A binder for this site on the type 1 pili tip component faced a mixed chemical problem. The surface combined helices bearing nonpolar side chains with strands rich in acidic and basic ones, so burying hydrocarbon had to be balanced against the cost of stripping water from charges.

Target sequence: MTSNLIKNMLADWEQKSTNAKEQVSTSIVLNKADLIKVDALAESYQLPAADLLANLINTALREVEVQIPYVAGTRVIRTEEGDPIYEDIGRTPGYLAAKARLKSGS

The starting design, a helical minibinder of 94 residues: QSARERADDLVEDAMILMNNPNFRRRLRRAARRGGIRGFAEVAAEFIAESIGLREAREEWEELLQEEFEAEPELYEQFIQILEEEEAAEAAAAQ

The predicted pose of the binder on its target:
């Protein structure tokens, strides 16, 4: 099934629904043109601009996760029922490990 | 971190690992042989190996199994992806 993350997000906005889980405040620098687009969307959908921006970032992160490629190395790390399992030398293992460390709070 | 939050994280990590064809192949076999239990075992194994925390595997297997049993629609989402990818792989091999 092809991902429809943006389409589903827009459907949520029609229903006045955005992401409201654990939130923290931070400061970021944006292109002026991008902020104008966010503000225009907020006005059009009648939702707070900050909520839309947070939801856009969350949706983009989910799409990034879908798109990170597996990259097979040459080293077989195990064999199961005759099937070799190759090391993933792409970005996924490091991303998962970093995510786990950051969630532990150290 | 609560058990529910950790189970949600594990489901997310399993979804990210779906980019790995070895993971998909192993999951298909495990799900056909043992359903949710087989799926959870393989998913926990791959997550633990990818993160480098092999000692967590058994705990994570139990969390995944409980989560999928409580919300079988999540499990079915994975099964649907596995079926679609298998069909795409078969078409590409023609």
């Amino acid at each position: 099934m092809t991902s429809n993350l943006i389409k589903n997000m827009l459907a949520d906005w029609e229903q006045k629904s955005t992401n409201a889980k654990e939130q923290v405040s931070t400061s970021i620098v944006l292109n002026k043109a991008d902020l104008i687009k966010v503000d225009a969307l907020a006005e059009s959908y009648q939702l707070p601009a900050a909520d839309l921006l947070a939801n856009l970032i969350n949706t983009a992160l989910r799409e990034v996760e879908v798109q990170i490629p597996y990259v097979a190395g040459t080293r077989v790390i195990r064999t199961e029922e005759g099937d070799p399992i190759y090391e993933d030398i792409g970005r996924t293992p490091g991303y998962l490990a970093a995510k786990a460390r950051l969630k532990s709070g150290s | 971190q609560s058990a529910r939050e950790r189970a949600d994280d594990l489901v997310e990590d399993a979804m990210i690992l779906m980019n790995n064809p070895n993971f998909r192949r192993r999951l298909r076999r495990a799900a056909r042989r043992g359903g949710i239990r087989g799926f959870a075992e393989v998913a926990a194994e791959f997550i633990a190996e990818s993160i480098g925390l092999r000692e967590a595997r058994e705990e994570w297997e139990e969390l995944l199994q409980e989560e999928f049993e409580a919300e079988p629609e999540l499990y079915e989402q994975f099964i649907q992806i596995l079926e679609e990818e298998e069909a795409a792989e078969a078409a590409a091999a023609q």

All structures, and every gain, loss or tie described here, were computed rather than measured. Each variant was built on and compared with the reference, the best design up to that point.

## Variant 1

Q80F left the prediction essentially unchanged, and the starting design remained the reference. Neither glutamine nor phenylalanine at this position in binder helix 5 held a steady contact, so the added ring buried no evident target surface.

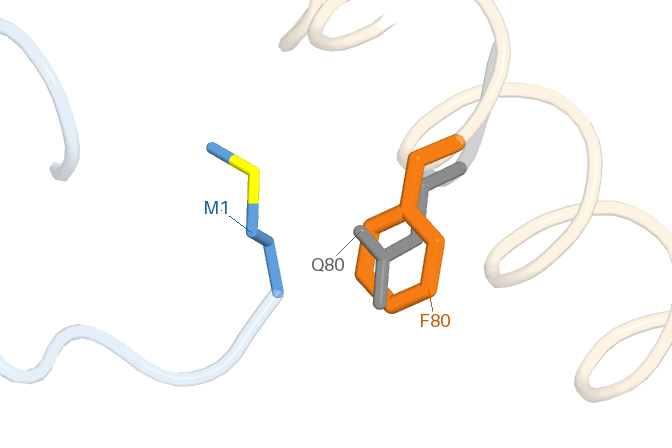
Q80F near target Met1, with the old side chain gray, the new one orange and target residues blue. Only one of the repeated predictions is pictured each time, with dashes for its possible hydrogen bonds; only those that persist from model to model count as bonds in the text.

## Variant 2

With I16Y, the modelled interface deteriorated sharply. Ile16, in binder helix 1, had rested against target Glu65 and Leu96, whereas the tyrosine variant could not be placed reliably on the target. The large ring probably did not fit, and the swap was dropped.

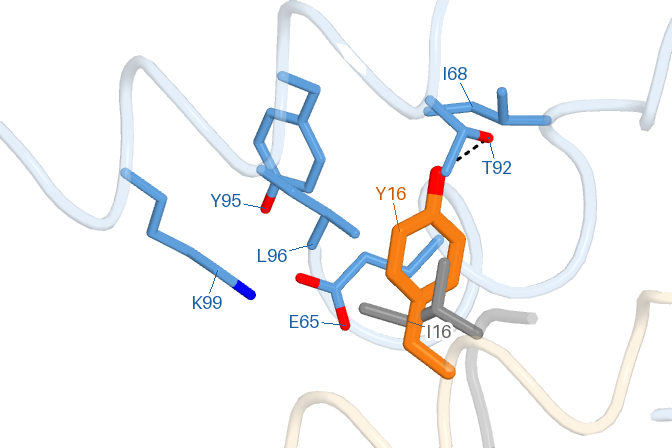
I16Y with target Glu65, Leu96 and their neighbours.

## Variant 3

R33K came out level in the prediction and was not kept. Arg33, in binder helix 2, had formed a salt bridge with target Glu81. Lysine retained the charge but lost the pairing, suggesting that this bridge contributed little.

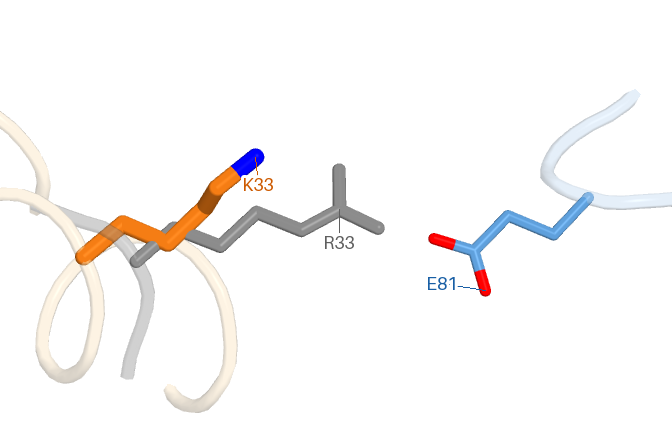
R33K beside target Glu81.

## Variant 4

E49R made no appreciable difference to predicted binding, and the reference stood. In binder helix 3, the salt bridge from Glu49 to target Arg78 gave way to two positive charges close together. Water and side-chain flexibility may have softened the repulsion.

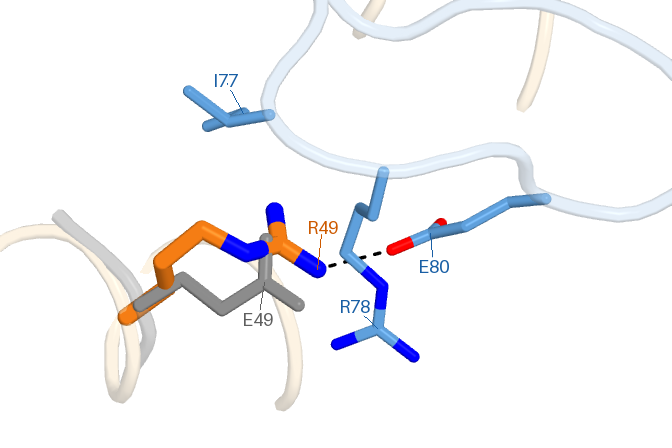
E49R with target Ile77, Arg78 and Glu80.

## Variant 5

I16V+R26Y+R29Q+R33K was a poorer predicted binder and was set aside. Binder Val16 kept the isoleucine's partners. In helix 2, Tyr26 traded a salt bridge with target Glu80 for broader packing and a hydrogen bond to target Arg78. Binder Gln29 lost the bridges to target Glu81 and Asp83, while Lys33 still paired with that glutamate. The whole binder also shifted, and no single swap could be blamed.

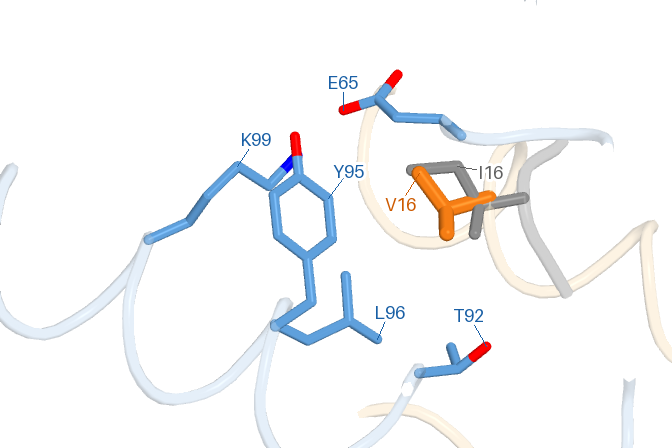
I16V with target Glu65, Leu96 and their neighbours.

## Variant 6

For R33N, the prediction again stayed level, leaving the reference in place. Asparagine removed both the binder's charge here and its bridge to target Glu81. Like the lysine swap, it suggested that the pairing was dispensable.

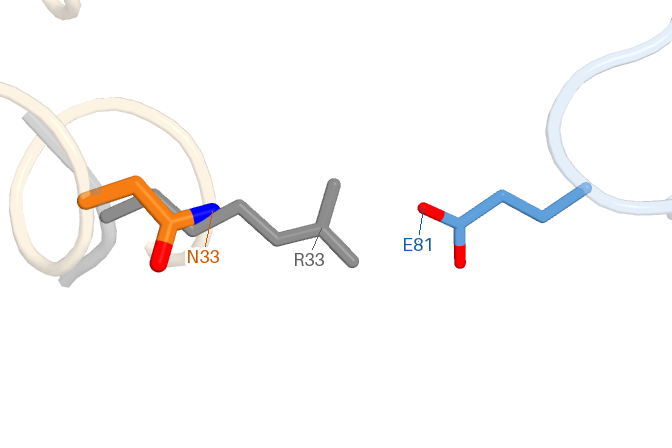
R33N beside target Glu81.

## Variant 7

E84L was expected to bind about as well as the reference and was not adopted. Neither side chain at this spot in binder helix 5 engaged the target steadily. Neighbouring binder Glu85 came to rest on target Met1, without evident benefit.

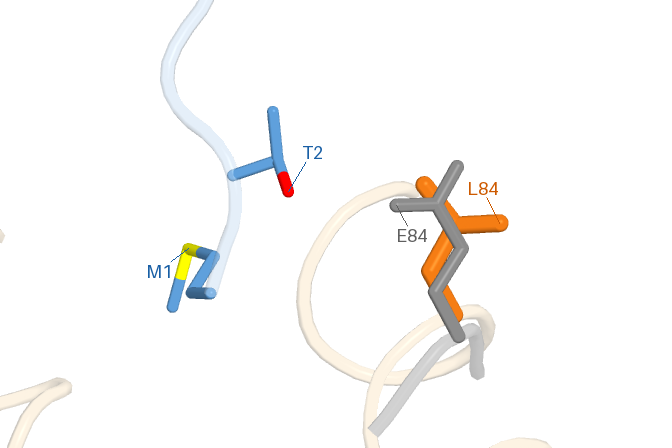
E84L near target Met1 and Thr2.

## Variant 8

R26T improved the modelled interface and became the reference. Arg26, in binder helix 2, had paired with target Glu80; the small, neutral threonine lay against target Arg78 instead. Binder Phe46 also met that arginine, while binder Glu49 moved from it to target Arg75 and Ile77. Removing a long cation near target Arg78 may have let this region settle more comfortably.

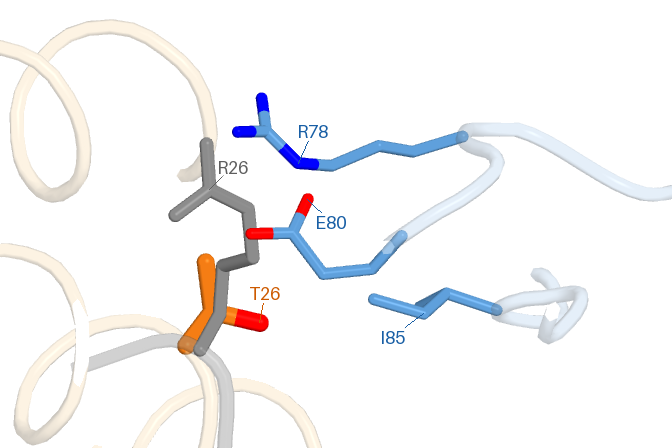
R26T with target Arg78, Glu80 and Ile85.

## Variant 9

M15I came out ahead in the prediction and was carried forward. Met15, in binder helix 1, had found no lasting partner, but isoleucine nestled against target Met9, Leu10 and Trp13. Its branched, less flexible side chain plausibly suited this nonpolar patch. Along the same helix, binder Asp8 gained packing and a backbone hydrogen bond with target Trp13, and binder Glu5 a backbone hydrogen bond with target Asn19.

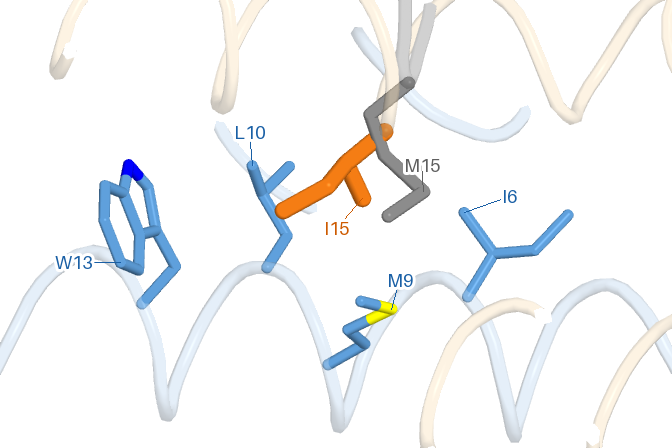
M15I with target Ile6, Met9, Leu10 and Trp13.

## Variant 10

R33Q+V42F+E49T+R54E was expected to be a much weaker binder and was discarded. None of the new side chains, spread over binder helices 2 to 4, held a target contact. Binder Thr49 gave up the glutamate's interactions with target Arg75 and Ile77. Removing binder Arg33 and Arg54 from near target arginines evidently did not compensate, though the individual effects could not be separated.

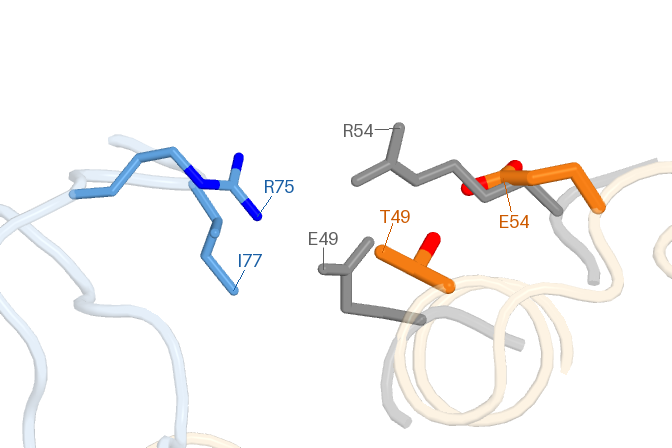
E49T+R54E with target Arg75 and Ile77.

## Variant 11

N19P+E71M+I81V+E85D was a better predicted binder and took over as the reference. In the binder's loops, Pro19 replaced hydrogen bonds to target Ile68 and Thr92 with packing on target Ile6 and Val66, and Met71 exchanged a bridge to target Lys16 for packing on target Trp13. In binder helix 5, Val81 kept target Leu5 but released Ile6 and Met9, while binder Asp85 hydrogen-bonded to target Thr2. Nonpolar contact from the loops may have helped, but the credit belonged to the set.

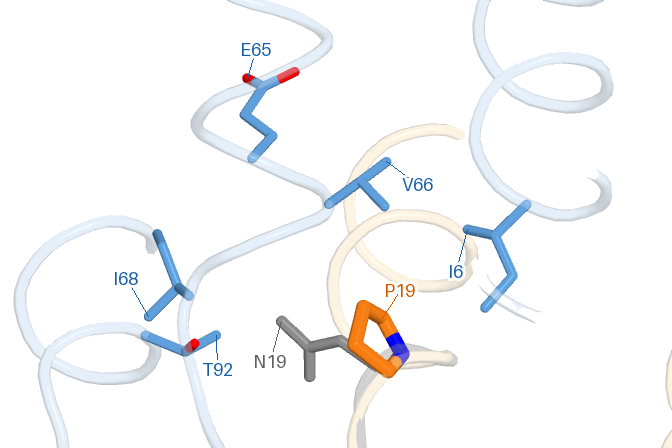
N19P with target Ile6, Val66, Ile68 and Thr92.

## Variant 12

Tried on this reference, R33K had no clear effect on predicted binding and was not retained. Binder Arg33 now bridged target Glu80 and Glu81 but also lay near target Arg78. Lysine lost attraction and repulsion together, which may have roughly cancelled.

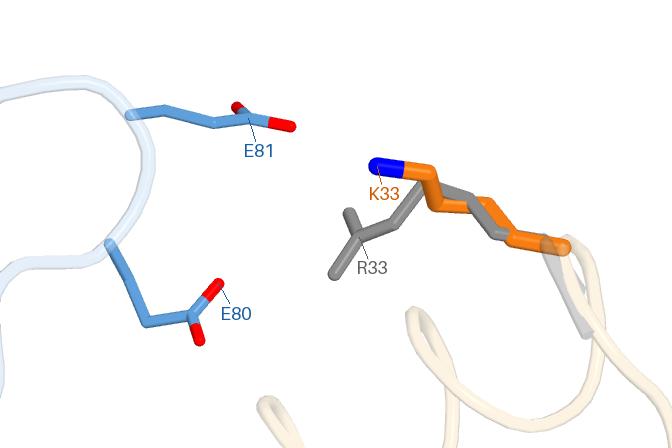
R33K with target Glu80 and Glu81.

## Variant 13

I15V+V42F+E49V+S50A fell far behind in the prediction and was dropped. The shorter binder Val15 no longer reached target Trp13, and helix 1 lost hydrogen bonds. In binder helix 3, Phe42 leaned on target Arg78, Ala50 stayed on target Pro93, and binder Val49 kept target Ile77 but could not pair with target Arg75. Any of the losses could have contributed.

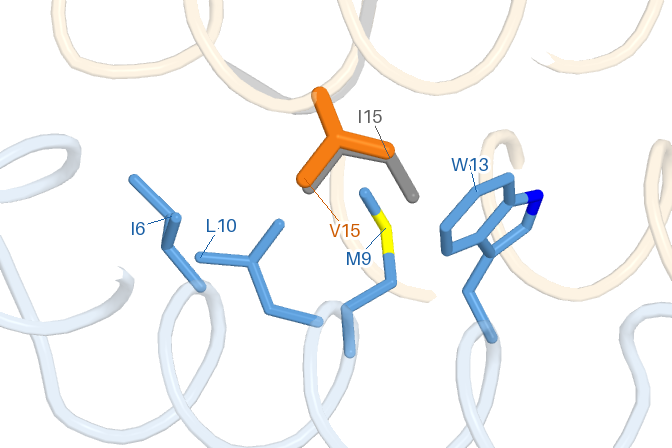
I15V with target Ile6, Met9, Leu10 and Trp13.

## Variant 14

Under E12G, the modelled interface deteriorated, so the glutamate stayed. Glu12, in binder helix 1, had bridged target Lys99 despite lying near target Glu14; glycine only grazed target Trp13. The lost bridge and glycine's tendency to loosen helices were both plausible causes.

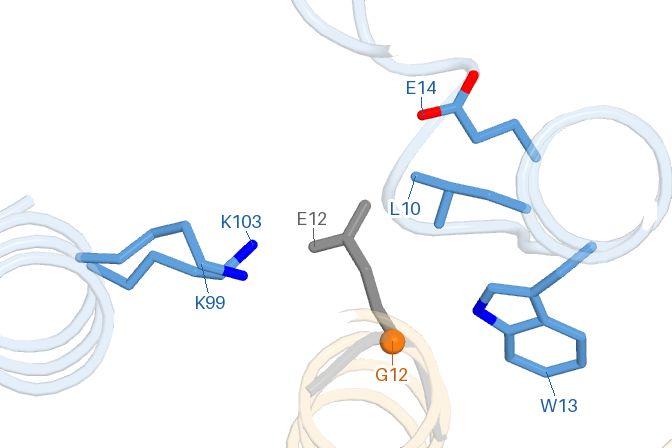
E12G with target Trp13, Glu14 and Lys99.

## Variant 15

D85Y was a far poorer predicted binder and was not kept. In binder helix 5, the aspartate's hydrogen bond to target Thr2 was replaced by tyrosine packing on target Ile6. Binder Asp8 and Ile15 also lost interactions with target Trp13, so accommodating the ring may have disturbed the wider fit.

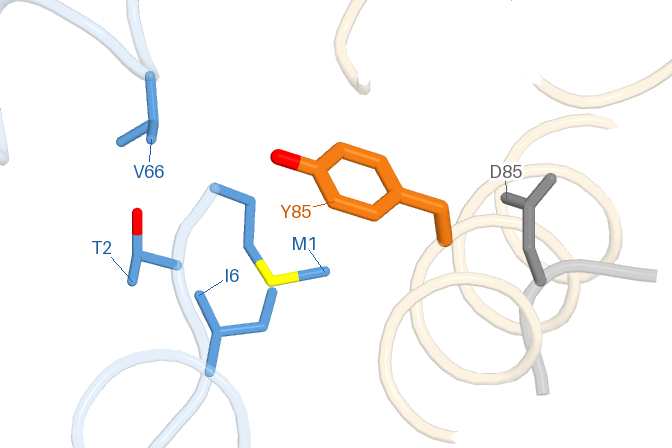
D85Y with target Met1, Thr2, Ile6 and Val66.

## Variant 16

E67F put the design well behind in the prediction, and the reference held. Glu67, in binder helix 4, had only brushed target Trp13, and phenylalanine found no steady partner. Binder Glu5 and Asp8 lost their backbone hydrogen bonds to the target, but the local contacts did not explain why.

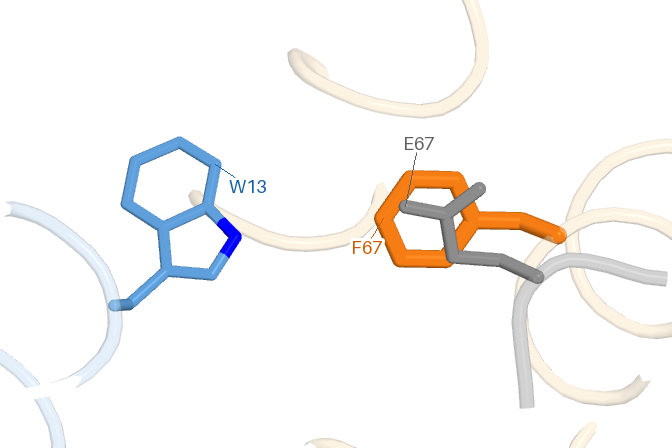
E67F near target Trp13.

## Variant 17

With E45P, the design was expected to be a much weaker binder, and the swap was abandoned. Glu45, in binder helix 3, had both lain against and paired with target Arg78. Proline did neither, and binder Thr26 lost that arginine too. Lacking a backbone amide hydrogen, proline may also have distorted the helix.

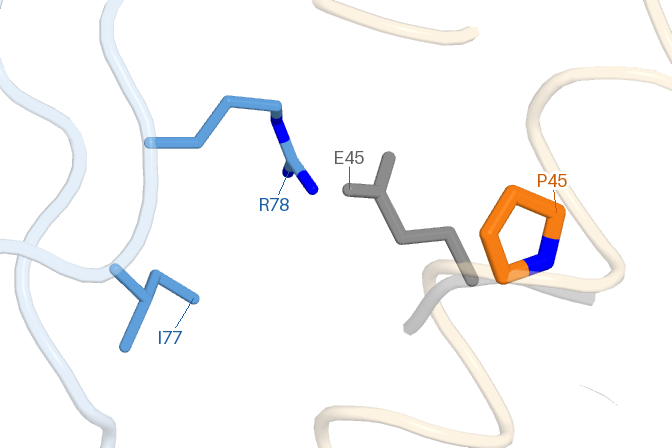
E45P with target Ile77 and Arg78.

## Variant 18

The reversal I15M gave a poorer predicted binder, so isoleucine remained. This time methionine in binder helix 1 touched the same target residues, Met9, Leu10 and Trp13, yet binder Glu5 and Asp8 lost hydrogen bonds. Isoleucine's shape may therefore have mattered by seating the whole helix.

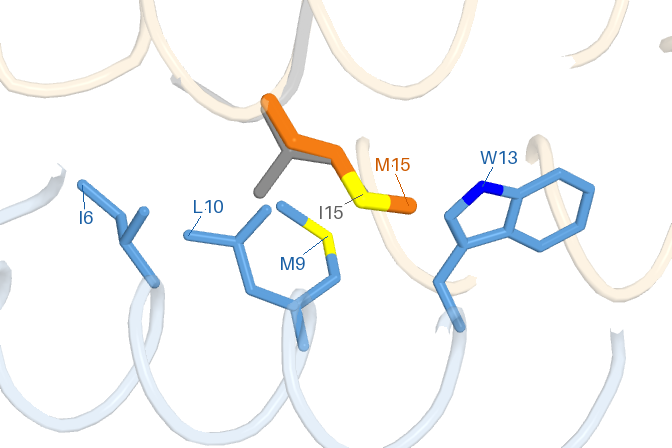
I15M with target Ile6, Met9, Leu10 and Trp13.

## Variant 19

T26L+R33M+E45D+D85P came out behind in the prediction and was not adopted. Binder Leu26 spread from target Arg78 onto Glu80 and Ile85, while binder Met33 lost the arginine's bridges. Binder Asp45 kept the bridge to target Arg78 without the packing, and binder Pro85 lost the hydrogen bond to target Thr2. The cost could not be assigned to one swap.

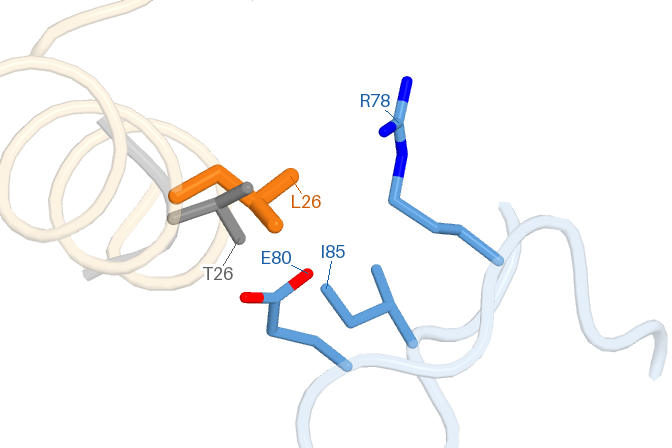
T26L with target Arg78, Glu80 and Ile85.

## What the predictions favored

The best design was variant 11, which carried M15I+N19P+R26T+E71M+I81V+E85D and was expected to be a much stronger binder than the start.

Its sequence: QSARERADDLVEDAIILMPNPNFRRTLRRAARRGGIRGFAEVAAEFIAESIGLREAREEWEELLQEEFEAMPELYEQFIQVLEEDEAAEAAAAQ

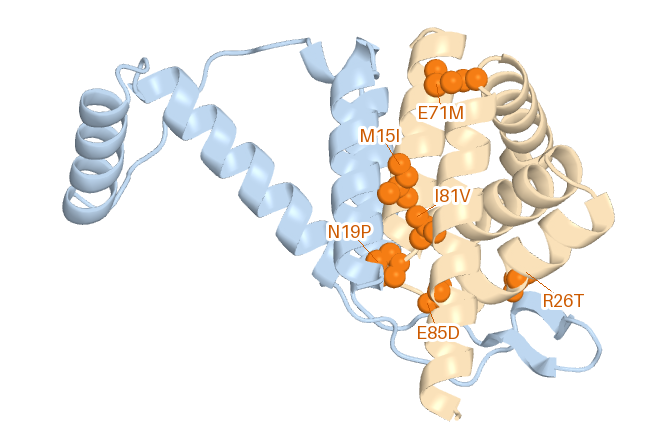
The final complex, with the target pale blue, the binder pale orange and side chains that differ from the start as orange spheres.

The predictions favored compact nonpolar side chains on binder helix 1: Ile15 against target Met9, Leu10 and Trp13, and Ile16 against target Glu65 and Leu96. Binder Pro19 and Met71 extended this packing, although they were tested only in combination.

Around target Arg78, the preferred binder residues were a small, neutral Thr26 and an acidic Glu45. Binder Glu12 facing target Lys99 and Asp85 facing target Thr2 were also worth keeping, whereas the salt bridges of binder Arg33 appeared optional.

The swaps to avoid were aromatic rings at binder positions 16, 67 and 85, glycine at 12 and proline at 45. Hydrophobic side chains that missed the target, at 80 and 84, brought no predicted gain.